Nanobody mutations at the interface with a DUF3768 protein

The target is a DUF3768 domain-containing protein from Hyphomicrobiales.

Target sequence: MRTLNDQLRQTGAGGRMVLTAGVAALPANEIGAILLAIADFDAFDGNNDPYDTHDCALLYVGDRQLLWKIDYYDRALMHLSPDASDPAVTIRVMTVMLPEEY

Starting nanobody, numbered sequentially along its chain: EVQLVESGGGLVQPGGSLTLSCAASGFSVSNAFMAWYRQAPGKKRELVAGIDTDGGPIYMDSVKGRFTISRDNAKNSVYLQMNSLRAEDTAVYYCAAVDYEDDIRKYWGQGTLVTVSS

Modelled complex:
Amino acid sequence: MRTLNDQLRQTGAGGRMVLTAGVAALPANEIGAILLAIADFDAFDGNNDPYDTHDCALLYVGDRQLLWKIDYYDRALMHLSPDASDPAVTIRVMTVMLPEEY
Amino acid sequence: EVQLVESGGGLVQPGGSLTLSCAASGFSVSNAFMAWYRQAPGKKRELVAGIDTDGGPIYMDSVKGRFTISRDNAKNSVYLQMNSLRAEDTAVYYCAAVDYEDDIRKYWGQGTLVTVSS
């Protein structure tokens, strides 16, 4: 779980990355900085990541607060994955959003 | 295969200048957000400068007016001109990219050491 989530967050590999409308409307250099800041994020703790899965967090990039999360779908993108730890039956989708879009 | 290869690091005196280069392969820098990060000993890696696909730069506050990021699409390369260097600029400098051409992909170079010391 955690390793697959970290790979997607850090590189974009192993899943799909999606920006919400609010994030996509930001200036292009801010979007890039946000995506790299998320890739470099390491401030997981028991309060924000109680299951140690590294699948969501809030962070600041400059003065702007962002939220990201990873959701686990079946390979048809119709339902939740039957086994989120198994990439053969899972599509990981990471969504980057403004907190008010959550 | 994607690679980012940094060069131009070295030892420089306070107040000096240095130019870092990042040669990219496996994707086009014209379709990417390109950035320089740095990591000082015992500290977290931090964004120094970034440049979007339209040439719009951003800088961390402590380097504004001293550092300039630029892109050369013909050479598929990104540069960081560092002027008025200070001891606190000592770090390993990393080239980083967000490639938007297909799926969003993120890449990091291996880093080049810059030491500012008298």

None of these nanobodies has been made or assayed, so every structure and binding effect here is a computed prediction.

1. What does Glu101Ser, in the nanobody's CDR3, do to the starting design? Prediction: It is expected to help, and this mutant becomes the baseline. Neither residue keeps a steady contact with the target. Elsewhere, the backbone of binder Pro57 gains a hydrogen bond to target Asn29, while binder Tyr100 loses one to the backbone of target Gly32. This exchange does not clearly explain the gain.

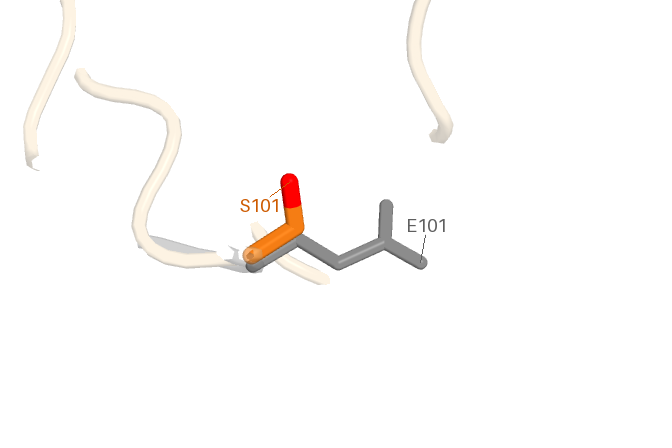
Glu101Ser, with the old side chain gray and the new one orange; target residues, blue in close-ups, are too distant to appear here. These views use one predicted model apiece and draw its polar contacts as dashes; a bond that most other predictions lack is treated as absent in the text.

2. How does Ala96Val in CDR3 fare? Prediction: Predicted binding is much weaker, so alanine stays. Ala96 rests against Leu36 on a target helix, whereas the valine mutant cannot be placed on the target with confidence. There is probably too little room for two more methyl groups.

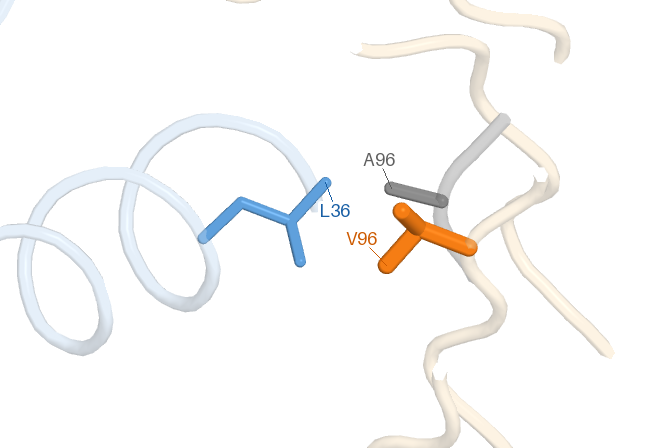
Ala96Val beside target Leu36.

3. What is the effect of Gly56Asn in CDR2? Prediction: The mutant comes out ahead, and Asn56 joins Ser101 in the baseline. Glycine and asparagine both only graze target Asn29, so the contacts leave the improvement unexplained.

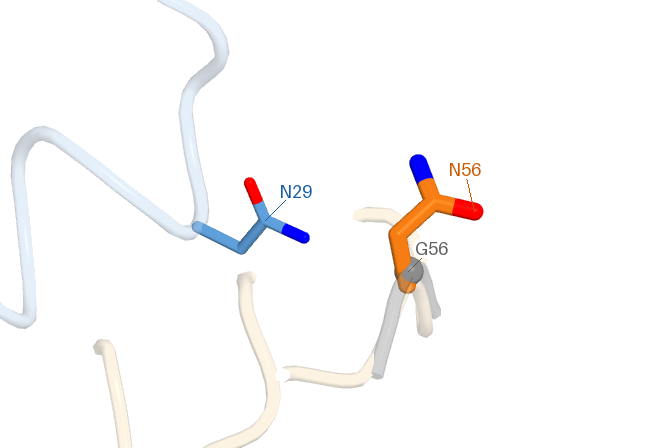
Gly56Asn near target Asn29.

4. What happens with Ala96Leu? Prediction: It is expected to hurt badly and is not kept. The contact between alanine and target Leu36 gives way to a complex with no reliable arrangement. Together with valine, this suggests that size matters more here than added hydrophobic surface.

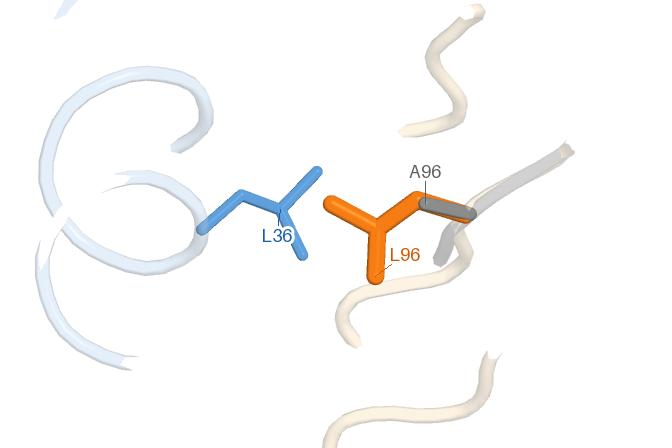
Ala96Leu laid onto the earlier design's pose, with target Leu36.

5. Does Asp52Ser in CDR2 alter binding? Prediction: Predicted binding is about the same, and the baseline keeps aspartate. Serine still lies against target Ala28 and Asn29 but lacks aspartate's hydrogen bond to the Asn29 backbone. Neither that bond nor the negative charge seems essential when the replacement is small and polar.

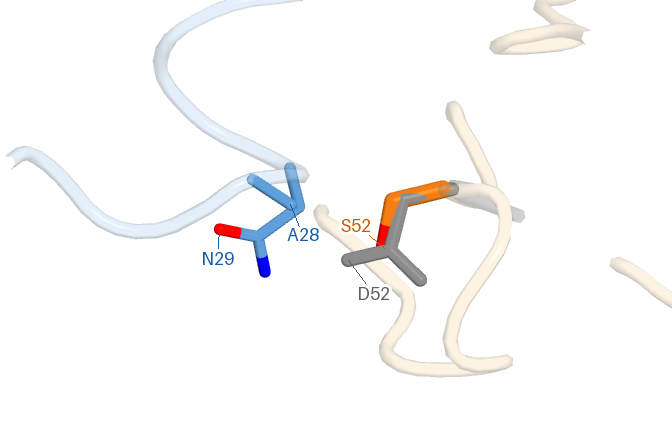
Asp52Ser with target Ala28 and Asn29.

6. How does Asp52Ile compare with the baseline? Prediction: It comes out far behind and is dropped. Isoleucine touches target Ala28 and Asn29 without the hydrogen bond to the Asn29 backbone. Binder Asn56 replaces Pro57 in bonding to Asn29, binder Val98 and Tyr100 gain contacts with target Gly32, and binder Lys106 leaves target Gln10. A branched, nonpolar side chain may fit poorly here and shift the wider interface.

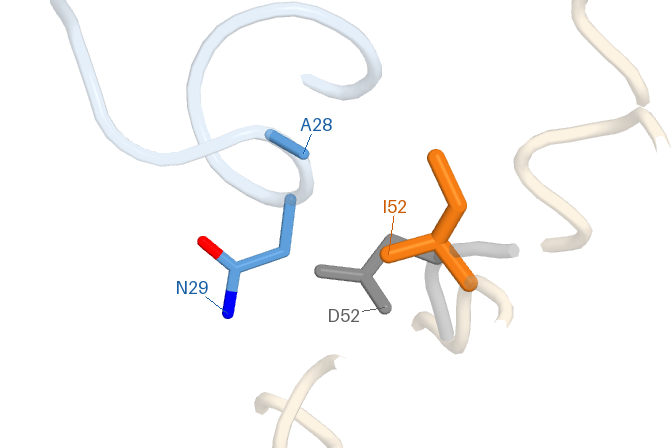
Asp52Ile with target Ala28 and Asn29.

7. What does Ile58Glu do in CDR2? Prediction: Predicted binding is weaker, so Ile58 remains. Both side chains meet target Asn29, but the hydrogen bonds around that residue rearrange, and the salt bridge from binder Lys44 to target Asp42 disappears. A second carboxylate near binder Asp52 may be less suitable than a hydrocarbon surface.

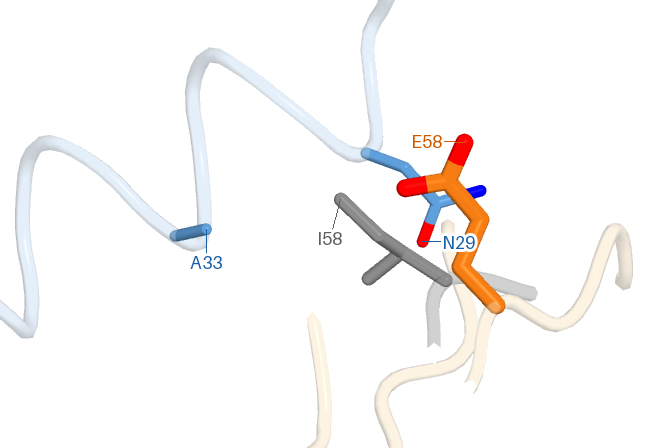
Ile58Glu with target Asn29 and Ala33.

8. What follows from Val98Ile in CDR3? Prediction: The mutation is expected to hurt, and valine is retained. Either residue sits against Leu35 and Leu36 on the target helix. The unchanged partners offer no clear explanation, though the extra carbon may crowd a space that valine already fills.

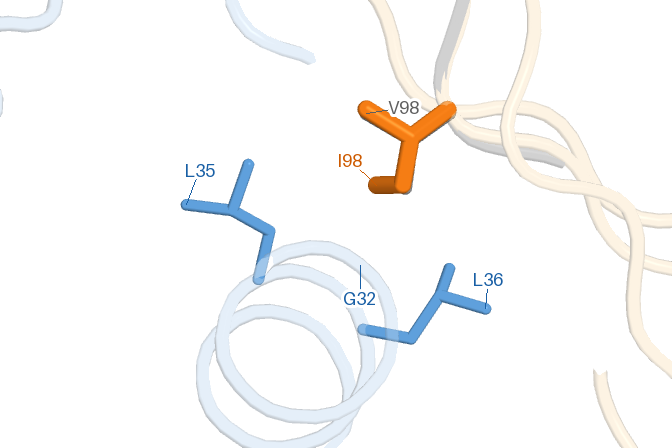
Val98Ile with target Gly32, Leu35 and Leu36.

9. Where does Asn56Leu stand? Prediction: It falls far behind the baseline, which keeps Asn56. Leucine presses against target Asn29, which asparagine only brushes, so closer contact is not necessarily useful. One possible cost is covering a polar amide with a side chain that cannot hydrogen-bond to it.

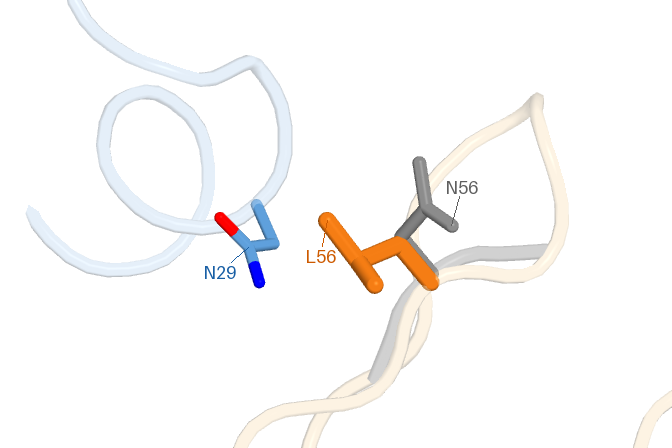
Asn56Leu beside target Asn29.

10. How does Asp52Tyr affect binding? Prediction: Predicted binding is much weaker, and the mutant is set aside. Aspartate fits against target Ala28 and Asn29 and bonds to the latter's backbone, but tyrosine yields no trustworthy model of the complex. Its ring is probably too bulky for a site that accepts aspartate or serine.

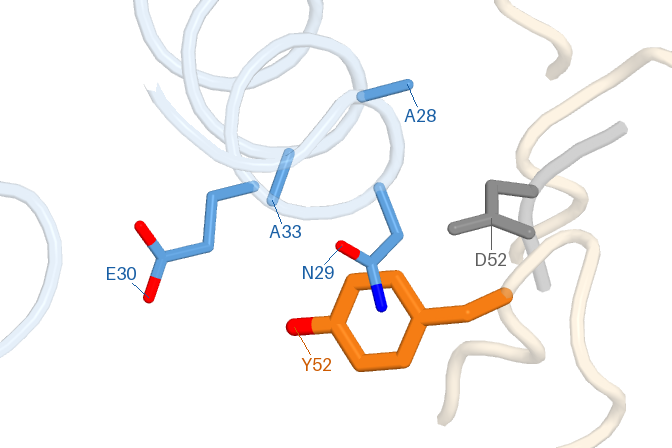
Asp52Tyr with target Ala28, Asn29, Glu30 and Ala33.

11. What is the result of Lys106Leu in CDR3? Prediction: Predicted binding is stronger, and Leu106 enters the baseline alongside Ser101 and Asn56. Lysine hydrogen-bonds to the backbones of target Arg9 and Leu35 and touches target Gln10, Thr11, Met17, Leu35 and Ala39. Leucine keeps only the Thr11 and Met17 contacts, including a backbone-to-backbone hydrogen bond with Thr11, and adds target Leu36. Binder Trp108 also moves its contact from target Asp40 to Leu36. A nonpolar side chain plausibly suits this hydrophobic patch because it avoids the cost of partly burying a charge.

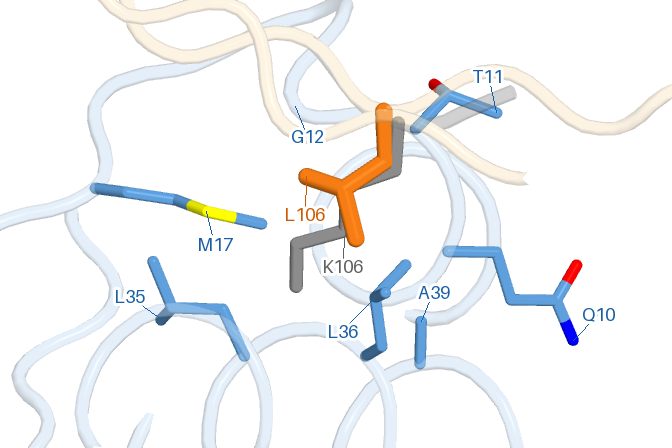
Lys106Leu among target Gln10, Thr11, Met17, Leu35, Leu36 and Ala39.

12. How does Arg105Tyr in CDR3 fare? Prediction: It comes out behind, so arginine stays. Arg105 lies against Gly12 and Ala13 in a target loop and hydrogen-bonds to the Gly12 backbone. Tyrosine retains only the packing against Gly12. Binder Tyr100 regains its bond to target Gly32, apparently without making up the loss.

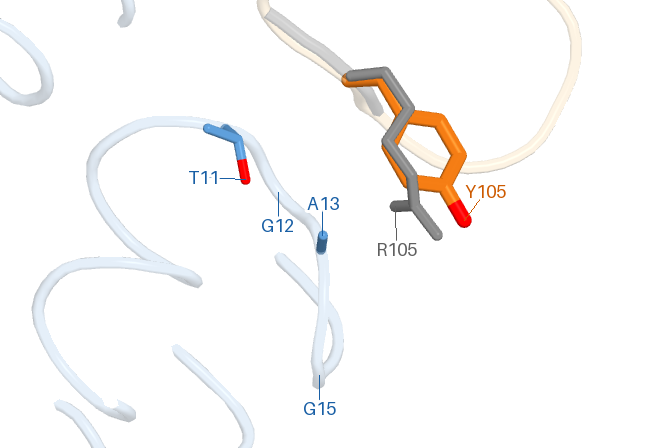
Arg105Tyr with target Thr11, Gly12, Ala13 and Gly15.

13. What does Arg105Phe do? Prediction: It is expected to hurt and is not carried forward. Phenylalanine covers both target Gly12 and Ala13, and binder Asp103 gains a salt bridge with target Arg16. The ring cannot donate a hydrogen bond to the Gly12 backbone, however, which points to that bond as the loss shared by both aromatic mutants.

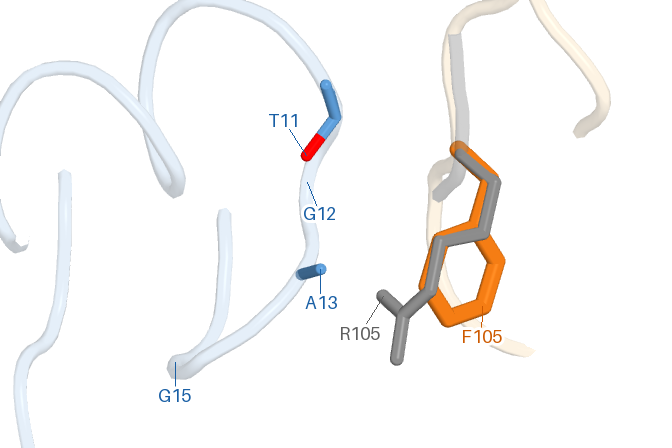
Arg105Phe with target Thr11, Gly12, Ala13 and Gly15.

14. What happens with Phe33Leu in CDR1? Prediction: Predicted binding is far weaker, and Phe33 is kept. The ring spans target Asn29, Gly32, Ala33 and Leu36, while leucine reaches only target Ala28. Binder Asp52 also loses its Ala28 contact and its bond to the Asn29 backbone, and binder Lys44 parts from target Asp42. The small glycine and alanine on this helix face probably leave a shallow surface suited to a flat ring.

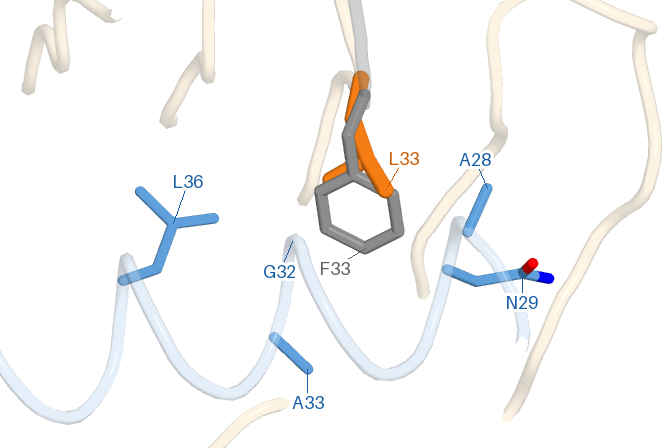
Phe33Leu with target Ala28, Asn29, Gly32, Ala33 and Leu36.

15. How does Arg105Lys compare? Prediction: It comes out roughly level, and the baseline retains arginine. Lysine gives up the contact with target Ala13 but still touches target Gly12 and bonds to its backbone. This supports the idea that a long, positively charged hydrogen-bond donor matters more here than covering Ala13.

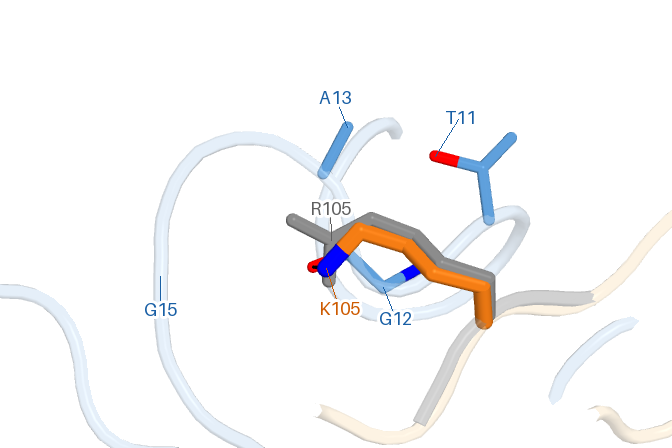
Arg105Lys with target Thr11, Gly12, Ala13 and Gly15.

16. What is the effect of Phe33Ser? Prediction: Predicted binding is weaker, leaving the baseline unchanged. Serine merely skims target Ala28 and Gly32, and losing the ring's broad contact with the helix is the likely cost. The penalty is smaller than with leucine, so hydrophobicity alone does not explain the preference here.

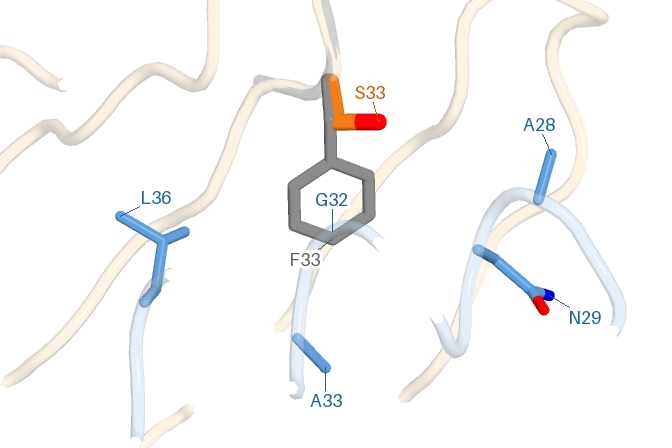
Phe33Ser with target Ala28, Asn29, Gly32, Ala33 and Leu36.

17. Does Asp52Thr alter binding? Prediction: It is expected to hurt, so aspartate remains. Threonine keeps the contacts with target Ala28 and Asn29 but loses the bond to the Asn29 backbone. Binder Pro57 also loses its bond to Asn29, while binder Leu106 gains contact with target Leu35. Since serine is tolerated and isoleucine is not, branching close to the backbone may be the problem.

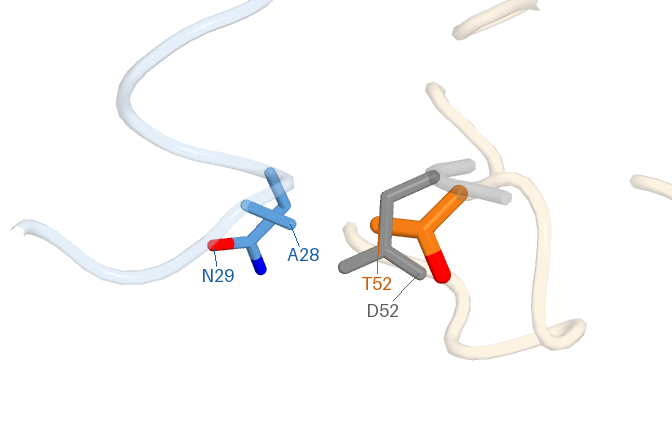
Asp52Thr with target Ala28 and Asn29.

18. Where does Phe33Gly stand? Prediction: The mutant comes out behind and is dropped. With no side chain, position 33 loses all lasting contact with the target helix. New contacts from binder Val98 to target Gly32 and from binder Leu106 to target Leu35 do not appear to replace the ring.

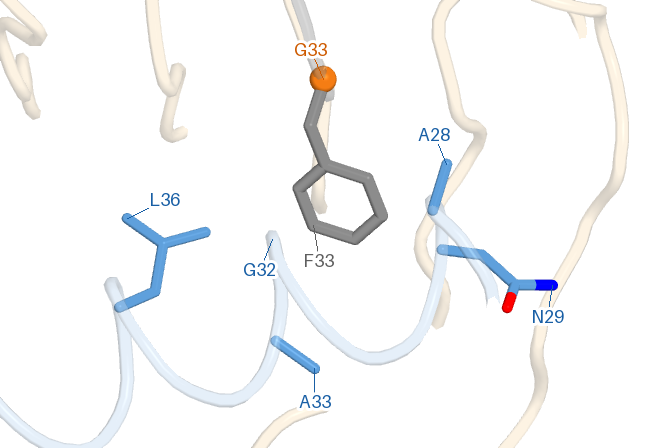
Phe33Gly with target Ala28, Asn29, Gly32, Ala33 and Leu36.

19. What follows from Val98Tyr? Prediction: Predicted binding is much weaker, and valine stays. Val98 nestles against target Leu35 and Leu36, whereas the tyrosine mutant has no dependable placement on the target. Alongside the milder penalty for isoleucine, this suggests a tight space in which more bulk costs more.

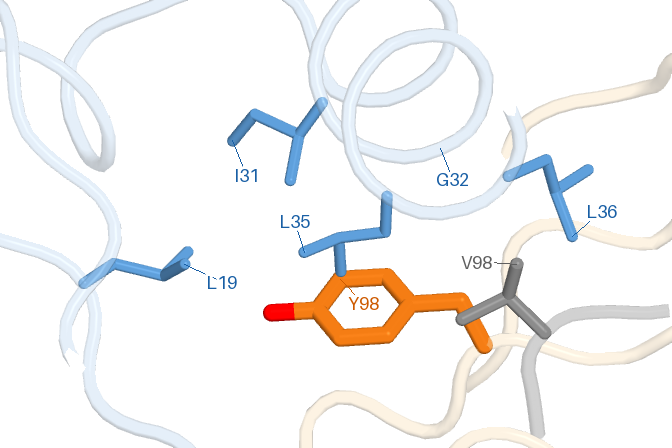
Val98Tyr with target Leu19, Ile31, Gly32, Leu35 and Leu36.

The best design in the series is Gly56Asn + Glu101Ser + Lys106Leu. It comes out far ahead of the starting nanobody in the prediction, and its interface is modelled with confidence.

Its sequence: EVQLVESGGGLVQPGGSLTLSCAASGFSVSNAFMAWYRQAPGKKRELVAGIDTDGNPIYMDSVKGRFTISRDNAKNSVYLQMNSLRAEDTAVYYCAAVDYSDDIRLYWGQGTLVTVSS

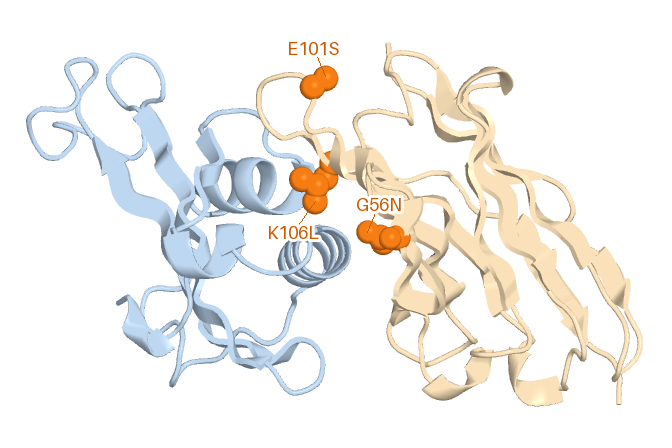
The whole complex, with the target pale blue, the nanobody pale orange and the side chains of Gly56Asn + Glu101Ser + Lys106Leu as orange spheres.

The predictions favor a binder that fits closely over the target's helical surface from Ala28 to Asp40, especially Leu36. That leucine is surrounded by binder Phe33, Tyr37, Ala96, Val98, Leu106 and Trp108. Among the residues tried, the preferences are an aromatic ring at binder position 33, a very small side chain at 96, a compact hydrophobe at 98, and leucine over lysine at 106.

Around target Asn29, the predictions favor a short, polar aspartate or serine at binder position 52, asparagine at 56, and isoleucine over glutamate at 58. At binder position 105, arginine or lysine supplies a hydrogen bond to the backbone of target Gly12. Serine is preferred to glutamate at binder position 101, for reasons the contacts do not reveal. The framework's Lys44 and Arg45 form modelled salt bridges with target Asp42 and Asp40, respectively, though no mutant tests them directly.

The binder changes to avoid, according to the predictions, are extra bulk at 96 or 98, threonine or large side chains at 52, leucine at 56, a negative charge at 58, aromatic rings at 105, and loss of the ring at 33.